# A minibinder against carbon monoxide dehydrogenase

A phenylalanine on a helix of the target is the landmark of this site on bacterial carbon monoxide dehydrogenase. Beside it lie a run of aliphatic and charged helical residues, two strands joined by a glycine–proline turn, and a loop carrying a lysine and an isoleucine. A 92-residue minibinder meets this surface with its third and fourth helices.

Target sequence: MKLEQTCTITASRPEVWEFLMNMENVAACLQGVRKFEAIDEDNYEGILRIKVGPVSISFQGTVVVETRDREQWLGVVRAEAKDRKIGGGVTANLNMSLAEKSPEETEMNIVLDTHLLGKIGEFGQPLIRKKTDDLLQNFAAEVSKQLSPE

Starting binder: GPFLSAREFYAFLLAFARREPGKPSKALEKAASKMARLAEKSGNYDLVYFYFYLLVKTFADEDFDEEEQEEAVEEIVEELEEVLEEEEEEEE

A model of the two together, with the target as the first chain:
Amino acid sequence: MKLEQTCTITASRPEVWEFLMNMENVAACLQGVRKFEAIDEDNYEGILRIKVGPVSISFQGTVVVETRDREQWLGVVRAEAKDRKIGGGVTANLNMSLAEKSPEETEMNIVLDTHLLGKIGEFGQPLIRKKTDDLLQNFAAEVSKQLSPE
Amino acid sequence: GPFLSAREFYAFLLAFARREPGKPSKALEKAASKMARLAEKSGNYDLVYFYFYLLVKTFADEDFDEEEQEEAVEEIVEELEEVLEEEEEEEE
């Protein structure tokens, strides 16, 4: 399952880059992330809760920052998570890139490729696709909001 | 999928619910009936099964009273209907 989001952020490209290279900032912009903790600079663990009405799916897992390429303005992140109650899992590859539109306008492009396993992969793909789309849209909006200074 | 009618799928959903600790609530039995009809209408038995599976697992693990279960069923069915409509719009 592959999803793509593009948005414009009212901030310089270096400012957006510095914000996004801090995974705690990224986690704070993701709705449903809980207990996000660094193992080291490139390795993190945490919980992502996906809400379906009053019911939730909680994915517990790890995030690895594989690439921080300041020359190409490219970040690459991989994640793996499982939900014990439902018997499913997810692996994800996220590519983020930044392009300068103007000195104070940055275009952020996110490509997310996910692989769903177990019952979630067999039966739940349309639900997860919908929730992932919502998550990406909210993330892009929250990053823009955080970087729009007062 | 493996089912030909709402009646067959309803029986399947109830059998699954009875395997969990505790007995299926009245709310869960109503959910199975409504969801079985949605599965027959849409042809998407897999997705409907997953939503019902979520309800069963949640009600087994959490203390929902009868009213809370009824509300949960209404909300999850509403979300299921939205996803089913989107899936049908993408089909030829």

All structures and binding outcomes here are computer predictions, with no measurements behind them. Each design makes one swap in the baseline, meaning the best binder up to that point.

## The strand edge and the hydrophobic centre

When E79M is introduced, the predicted complex is weaker. On helix 4 of the binder, Glu79 rests against the target's Val52 and forms a salt bridge with its Lys131. Methionine keeps a long, flexible side chain but has no charge, so losing that bridge is a likely cause. The new complex is too uncertain for its contacts to be read.

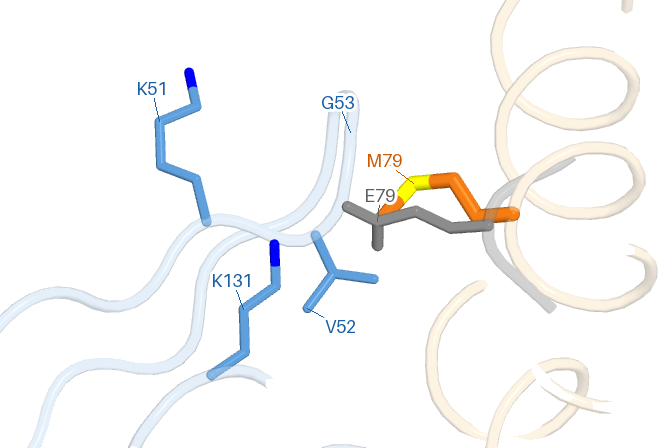
E79M near the target's Val52, Gly53 and Lys131, with the old side chain in gray, the new one in orange and target residues in blue. Only one of the repeated predictions is pictured each time, with dashes for its possible hydrogen bonds; the description keeps to bonds found in a majority of the models.

With F50K in place, the target is predicted to be engaged far worse than by the baseline. The binder's Phe50, on helix 3, nestles among the target's Ile86, Lys119, Ile120, Phe123, Gly124 and Leu127. The model cannot place the lysine variant reliably. Presumably it is costly to trade a broad ring for a charge in this largely nonpolar pocket.

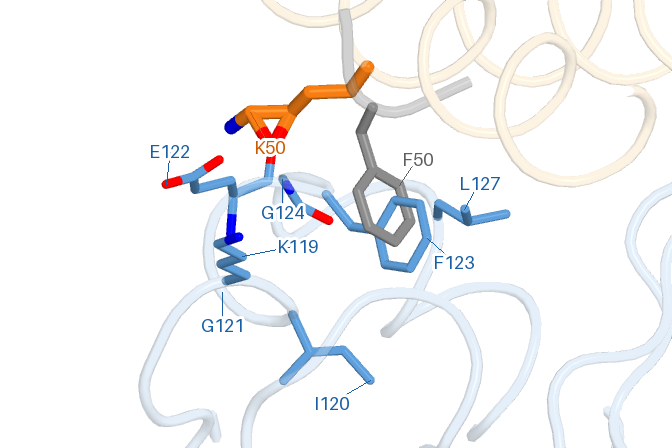
F50K among the target's Lys119, Ile120, Phe123, Gly124 and Leu127.

Following L54R, the binder is expected to bind much more weakly. Its Leu54, one helical turn beyond Phe50, lies against the target's Val52, Ile57 and Ile86. No dependable binding arrangement emerges with arginine, whose long, polar side chain probably finds little to satisfy it among these aliphatic groups.

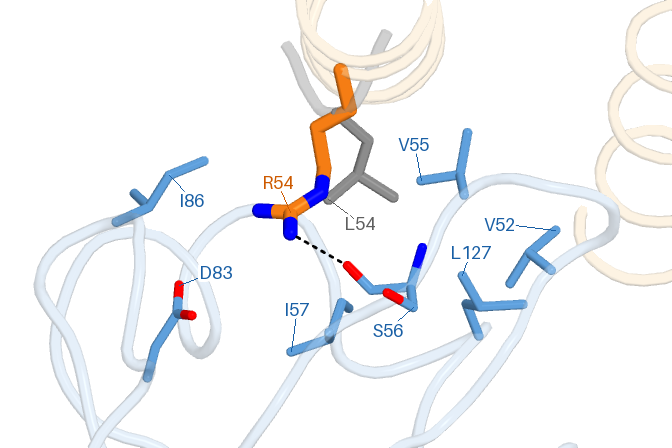
L54R with the target's Val52, Val55, Ile57 and Ile86.

## The rim and the loop

Modeling E90D suggests that it leaves binding unaffected. Glu90, near the binder's C-terminus, only grazes the target's Arg129, and the shorter aspartate makes no lasting contact at all. There seems to be little here to lose, and the baseline keeps its glutamate.

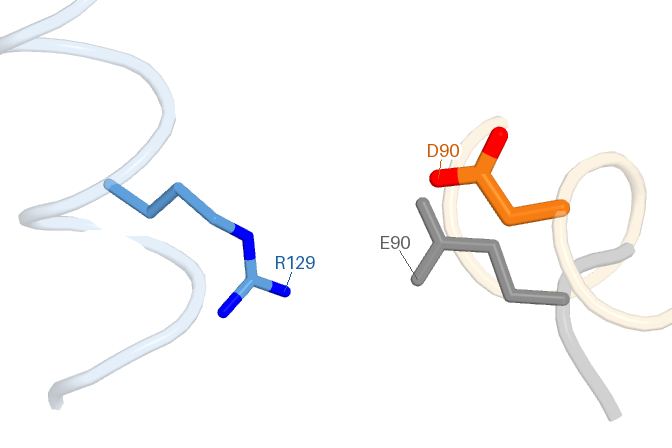
E90D beside the target's Arg129.

With Y53F, predicted affinity stays about the same. The binder's Tyr53, on helix 3, leans on the target's Ile86 and Lys119 and hydrogen-bonds to the Ile86 backbone. Phenylalanine gives up that bond but keeps both ring contacts, while the binder's Lys57 comes to touch the target's Lys85. The ring appears to matter more than the hydroxyl. The swap is not kept.

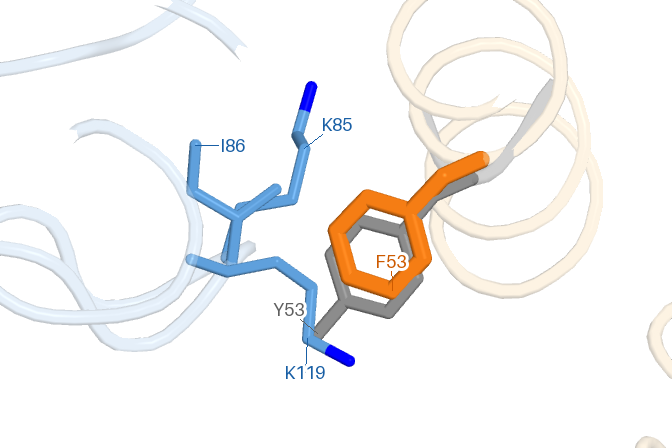
Y53F against the target's Lys85, Ile86 and Lys119.

## The nonpolar surface around the target's Val52

The L54Q variant is predicted to associate with the target far less readily than the baseline. Glutamine is uncharged and close to leucine in size, yet it too leaves the model without a reliable complex. Taken with L54R, this suggests that the binder's position 54 needs a nonpolar side chain to face the target's Val52, Ile57 and Ile86, and that charge alone is not the obstacle.

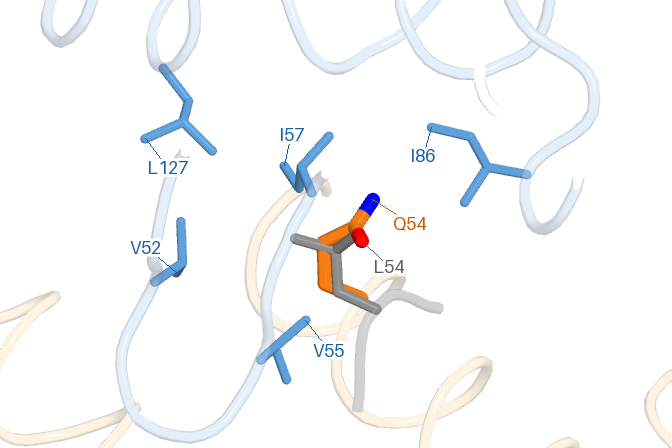
L54Q with the target's Val52, Ile57, Ile86 and Leu127.

When Y51L is introduced, the modeled complex is about as tight as before. The binder's Tyr51, on helix 3, spans the target's Val52 and Leu127, which leucine only brushes. The binder's Tyr53 loses its hydrogen bond and its Leu54 loses contact with the target's Ile86, while its Glu86 settles against the target's Lys130. A smaller hydrophobic group seems adequate, though the baseline retains tyrosine.

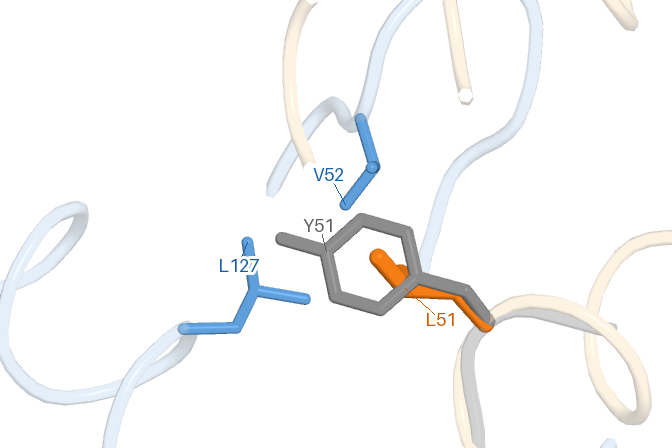
Y51L between the target's Val52 and Leu127.

With E79Y in place, predicted engagement is worse than the baseline's. Tyrosine offers more surface than the binder's Glu79 but cannot make its salt bridge to the target's Lys131, and the resulting complex is again uncertain. The similar outcomes for methionine and tyrosine point to a need for negative charge.

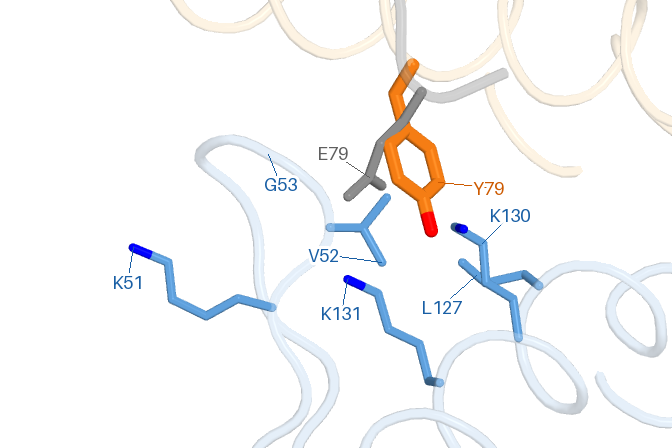
E79Y near the target's Val52, Gly53, Leu127 and Lys131.

## Along the target's helix

Following E86H, the binder is predicted to bind more strongly. Its Glu86, on helix 4, forms a salt bridge with the target's Lys130. Histidine instead lies against the target's Arg129 and Lys130 and hydrogen-bonds to its Asp133. A ring that can both cover long side chains and donate a hydrogen bond plausibly suits this patch of mixed charge.

The gain comes despite losses elsewhere: the binder's Tyr53 gives up its hydrogen bond, its Glu75 leaves the target's Pro54, and its Ile76 leaves the target's Val52. The binder's Glu90 also ends up near the like-charged Asp133 of the target. E86H is carried into the baseline.

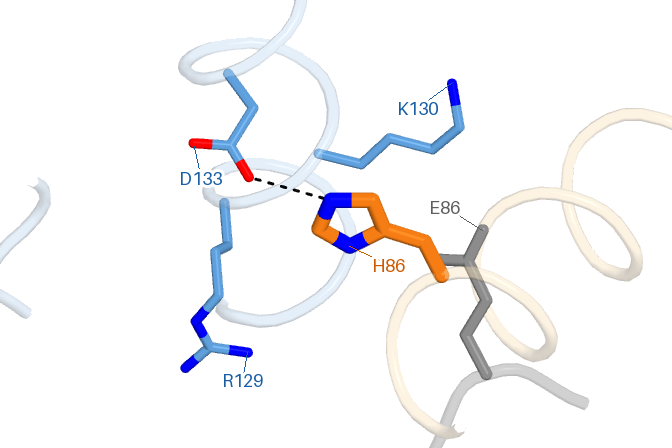
E86H alongside the target's Arg129, Lys130 and Asp133.

In the model, L47Y impairs binding severely. Leucine and tyrosine at this helix 3 position both touch the target's Pro126. With tyrosine, however, the binder's Val83 loses the target's Pro126 and Leu127, and its Phe50 loses the target's Lys119. The ring may wedge its neighbours away from the target's helix. Gains elsewhere do not compensate, although they include the restored hydrogen bond from the binder's Tyr53 and a salt bridge from its Glu62 to the target's Lys85.

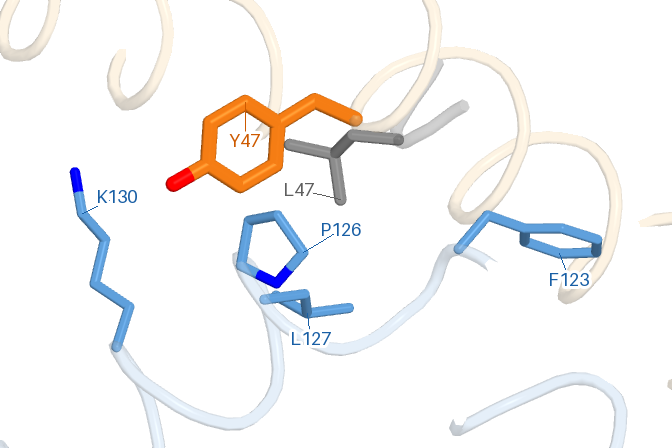
L47Y near the target's Phe123, Pro126 and Leu127.

With E87H, affinity will probably decrease. The binder's Glu87, on helix 4, touches the target's Pro126 and forms a salt bridge with its Arg129. Histidine keeps only the proline contact. The binder's Glu90 takes over the pairing with that arginine, but apparently makes a poorer partner. The same swap can therefore fare differently at adjacent positions.

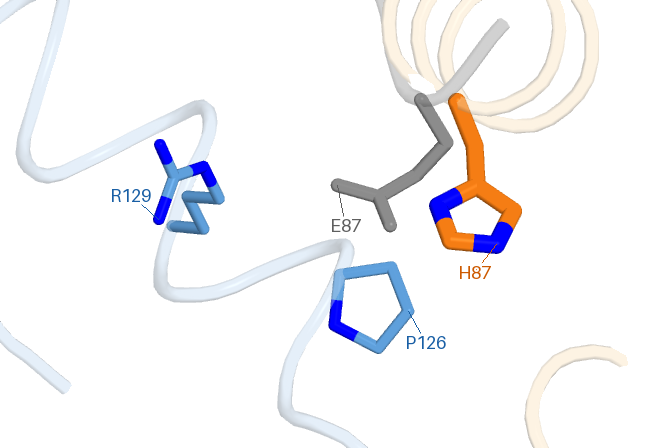
E87H next to the target's Pro126 and Arg129.

The E82V variant is predicted to associate about as readily as the baseline. Glutamate and valine at this helix 4 position each just skim the target's Lys130, so the side chain seems too peripheral for its charge to count. The baseline is unchanged.

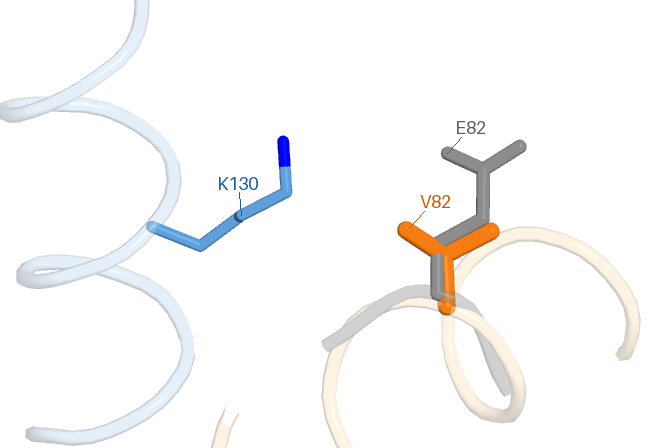
E82V near the target's Lys130.

## Around the target's turn and loop

When E75K is introduced, the computed complex is weaker. In the current baseline, Glu75 on helix 4 touches the target's Gly53, whereas lysine lies against its Pro54. The binder's Ile76 shifts from that proline to the target's Val52 and Val55, and the binder's Glu62 pairs with the target's Lys85. Farther off, the binder's His86 loses its hydrogen bond to the target's Asp133. That loss, or added positive charge near a lysine-rich surface, could be responsible, but the local contacts give no clear answer.

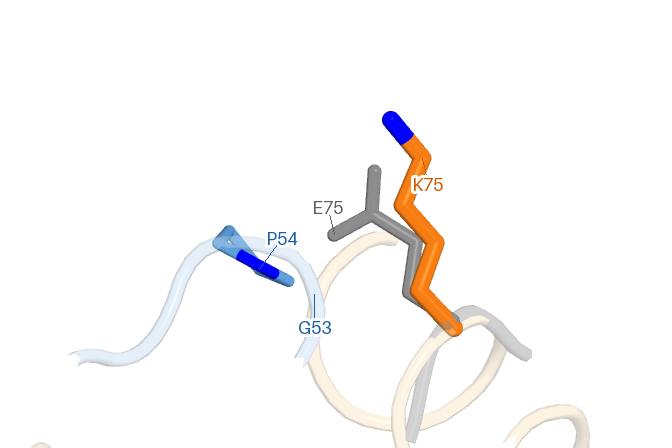
E75K at the target's Gly53 and Pro54.

With Y51D in place, the binder is predicted to engage the target far worse than the baseline does. Aspartate loses the tyrosine's contact with the target's Val52 and hardly reaches its Leu127. Contacts around the target's turn rearrange, and the binder's His86 lets go of the target's Lys130 and Asp133. Since leucine is tolerated with similarly light contact, the likely problem is a charge placed between hydrophobic residues.

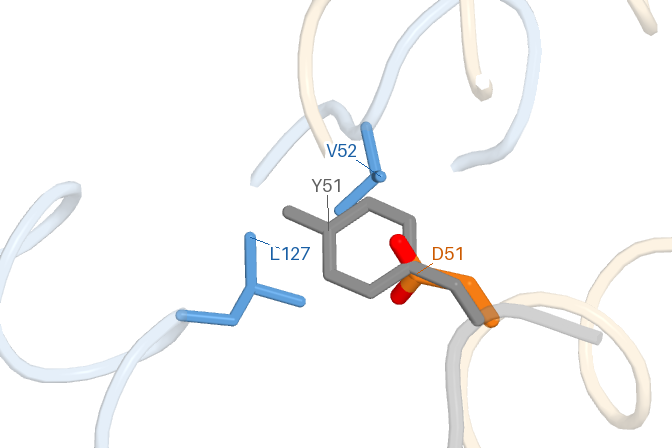
Y51D between the target's Val52 and Leu127.

Following Y53W, the binder is expected to bind more strongly. Tryptophan touches the same target residues as tyrosine, Ile86 and Lys119, and its larger ring may cover them more fully. That would fit the neutral result for phenylalanine, which adds no surface. The binder also gains contacts around the turn: its Leu54 reaches the target's Val55, its Glu75 reaches Pro54, and its Glu79 hydrogen-bonds to the Gly53 backbone. Y53W joins E86H in the baseline.

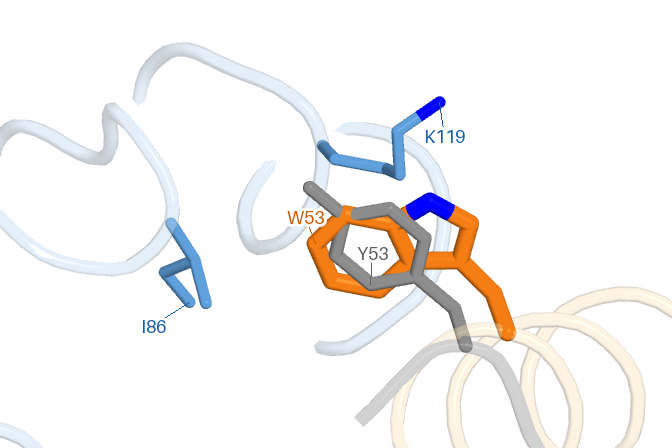
Y53W against the target's Ile86 and Lys119.

Modeling K57Y indicates that it impairs binding. The binder's Lys57, on helix 3, rests against the target's Lys85. Tyrosine keeps that contact, adds one with the target's Ile86 and hydrogen-bonds to the Lys85 backbone. These contacts do not explain the decline, a reminder that extra interactions need not improve a prediction.

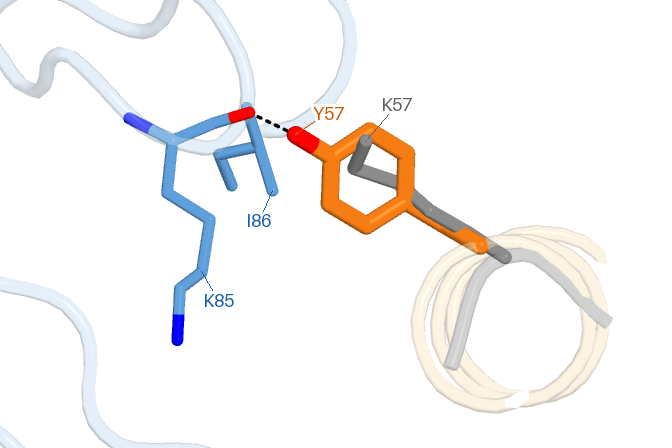
K57Y beside the target's Lys85 and Ile86.

## Either side of the target's Leu127

With E79D, affinity will probably increase. Aspartate preserves what the binder's Glu79 does in this baseline: the contact with the target's Val52, the hydrogen bond to its Gly53 backbone and the salt bridge with its Lys131. It also fits snugly against that glycine. Unlike methionine and tyrosine it retains the charge, and its shorter side chain may hold the carboxylate in place with less freedom to lose. E79D enters the baseline.

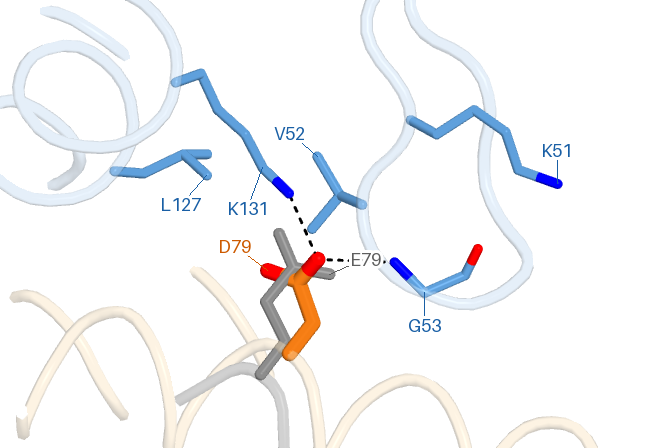
E79D with the target's Val52, Gly53 and Lys131.

The L47F variant is predicted to associate less readily than the baseline. Phenylalanine extends the leucine's contact with the target's Pro126 to its Gly124 and Leu127. Meanwhile the binder's Tyr49 loses the target's Phe123, and its Leu54 loses the target's Val52. As with tyrosine, an aromatic ring at position 47 seems to fit only by displacing its neighbours, so leucine stays.

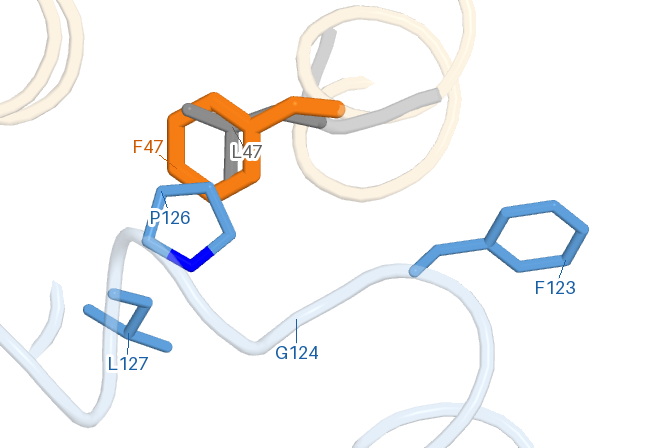
L47F near the target's Phe123, Gly124, Pro126 and Leu127.

## The whole interface

The best design overall carries Y53W, E79D and E86H. It is predicted to bind far better than the starting binder, and its interface is modeled with confidence.

Final binder: GPFLSAREFYAFLLAFARREPGKPSKALEKAASKMARLAEKSGNYDLVYFYFWLLVKTFADEDFDEEEQEEAVEEIVEDLEEVLEHEEEEEE

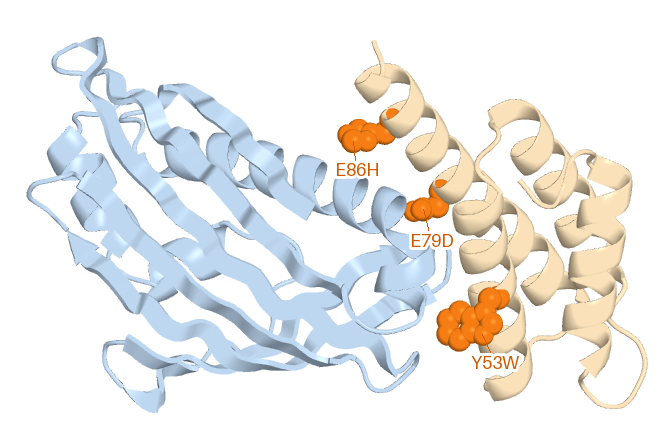
The whole final complex, with the target in pale blue, the binder in pale orange and the side chains that differ from the start as orange spheres.

The predictions favor a nonpolar centre on the binder's helix 3. Phe50 fills the pocket beside the target's Phe123, Leu54 meets its Val52, and either tyrosine or leucine at position 51 faces its Val52 and Leu127. Position 53 does best with tryptophan's broad ring over the target's Ile86 and Lys119, while position 47 prefers leucine to an aromatic against the target's Pro126.

On helix 4, the predictions favor specific polar partners: a short acid at position 79 for the target's Lys131 and Gly53 backbone, histidine at 86 for its Arg129, Lys130 and Asp133, and glutamate at 87 for its Arg129. The binder's positions 82 and 90 tolerate the swaps tried.

The changes predicted to cost most are a charge at binder position 50, 51 or 54, glutamine at 54, and tyrosine at 47. The predictions also argue against phenylalanine at 47, tyrosine at 57, lysine at 75, and removing the acid at 79 or 87.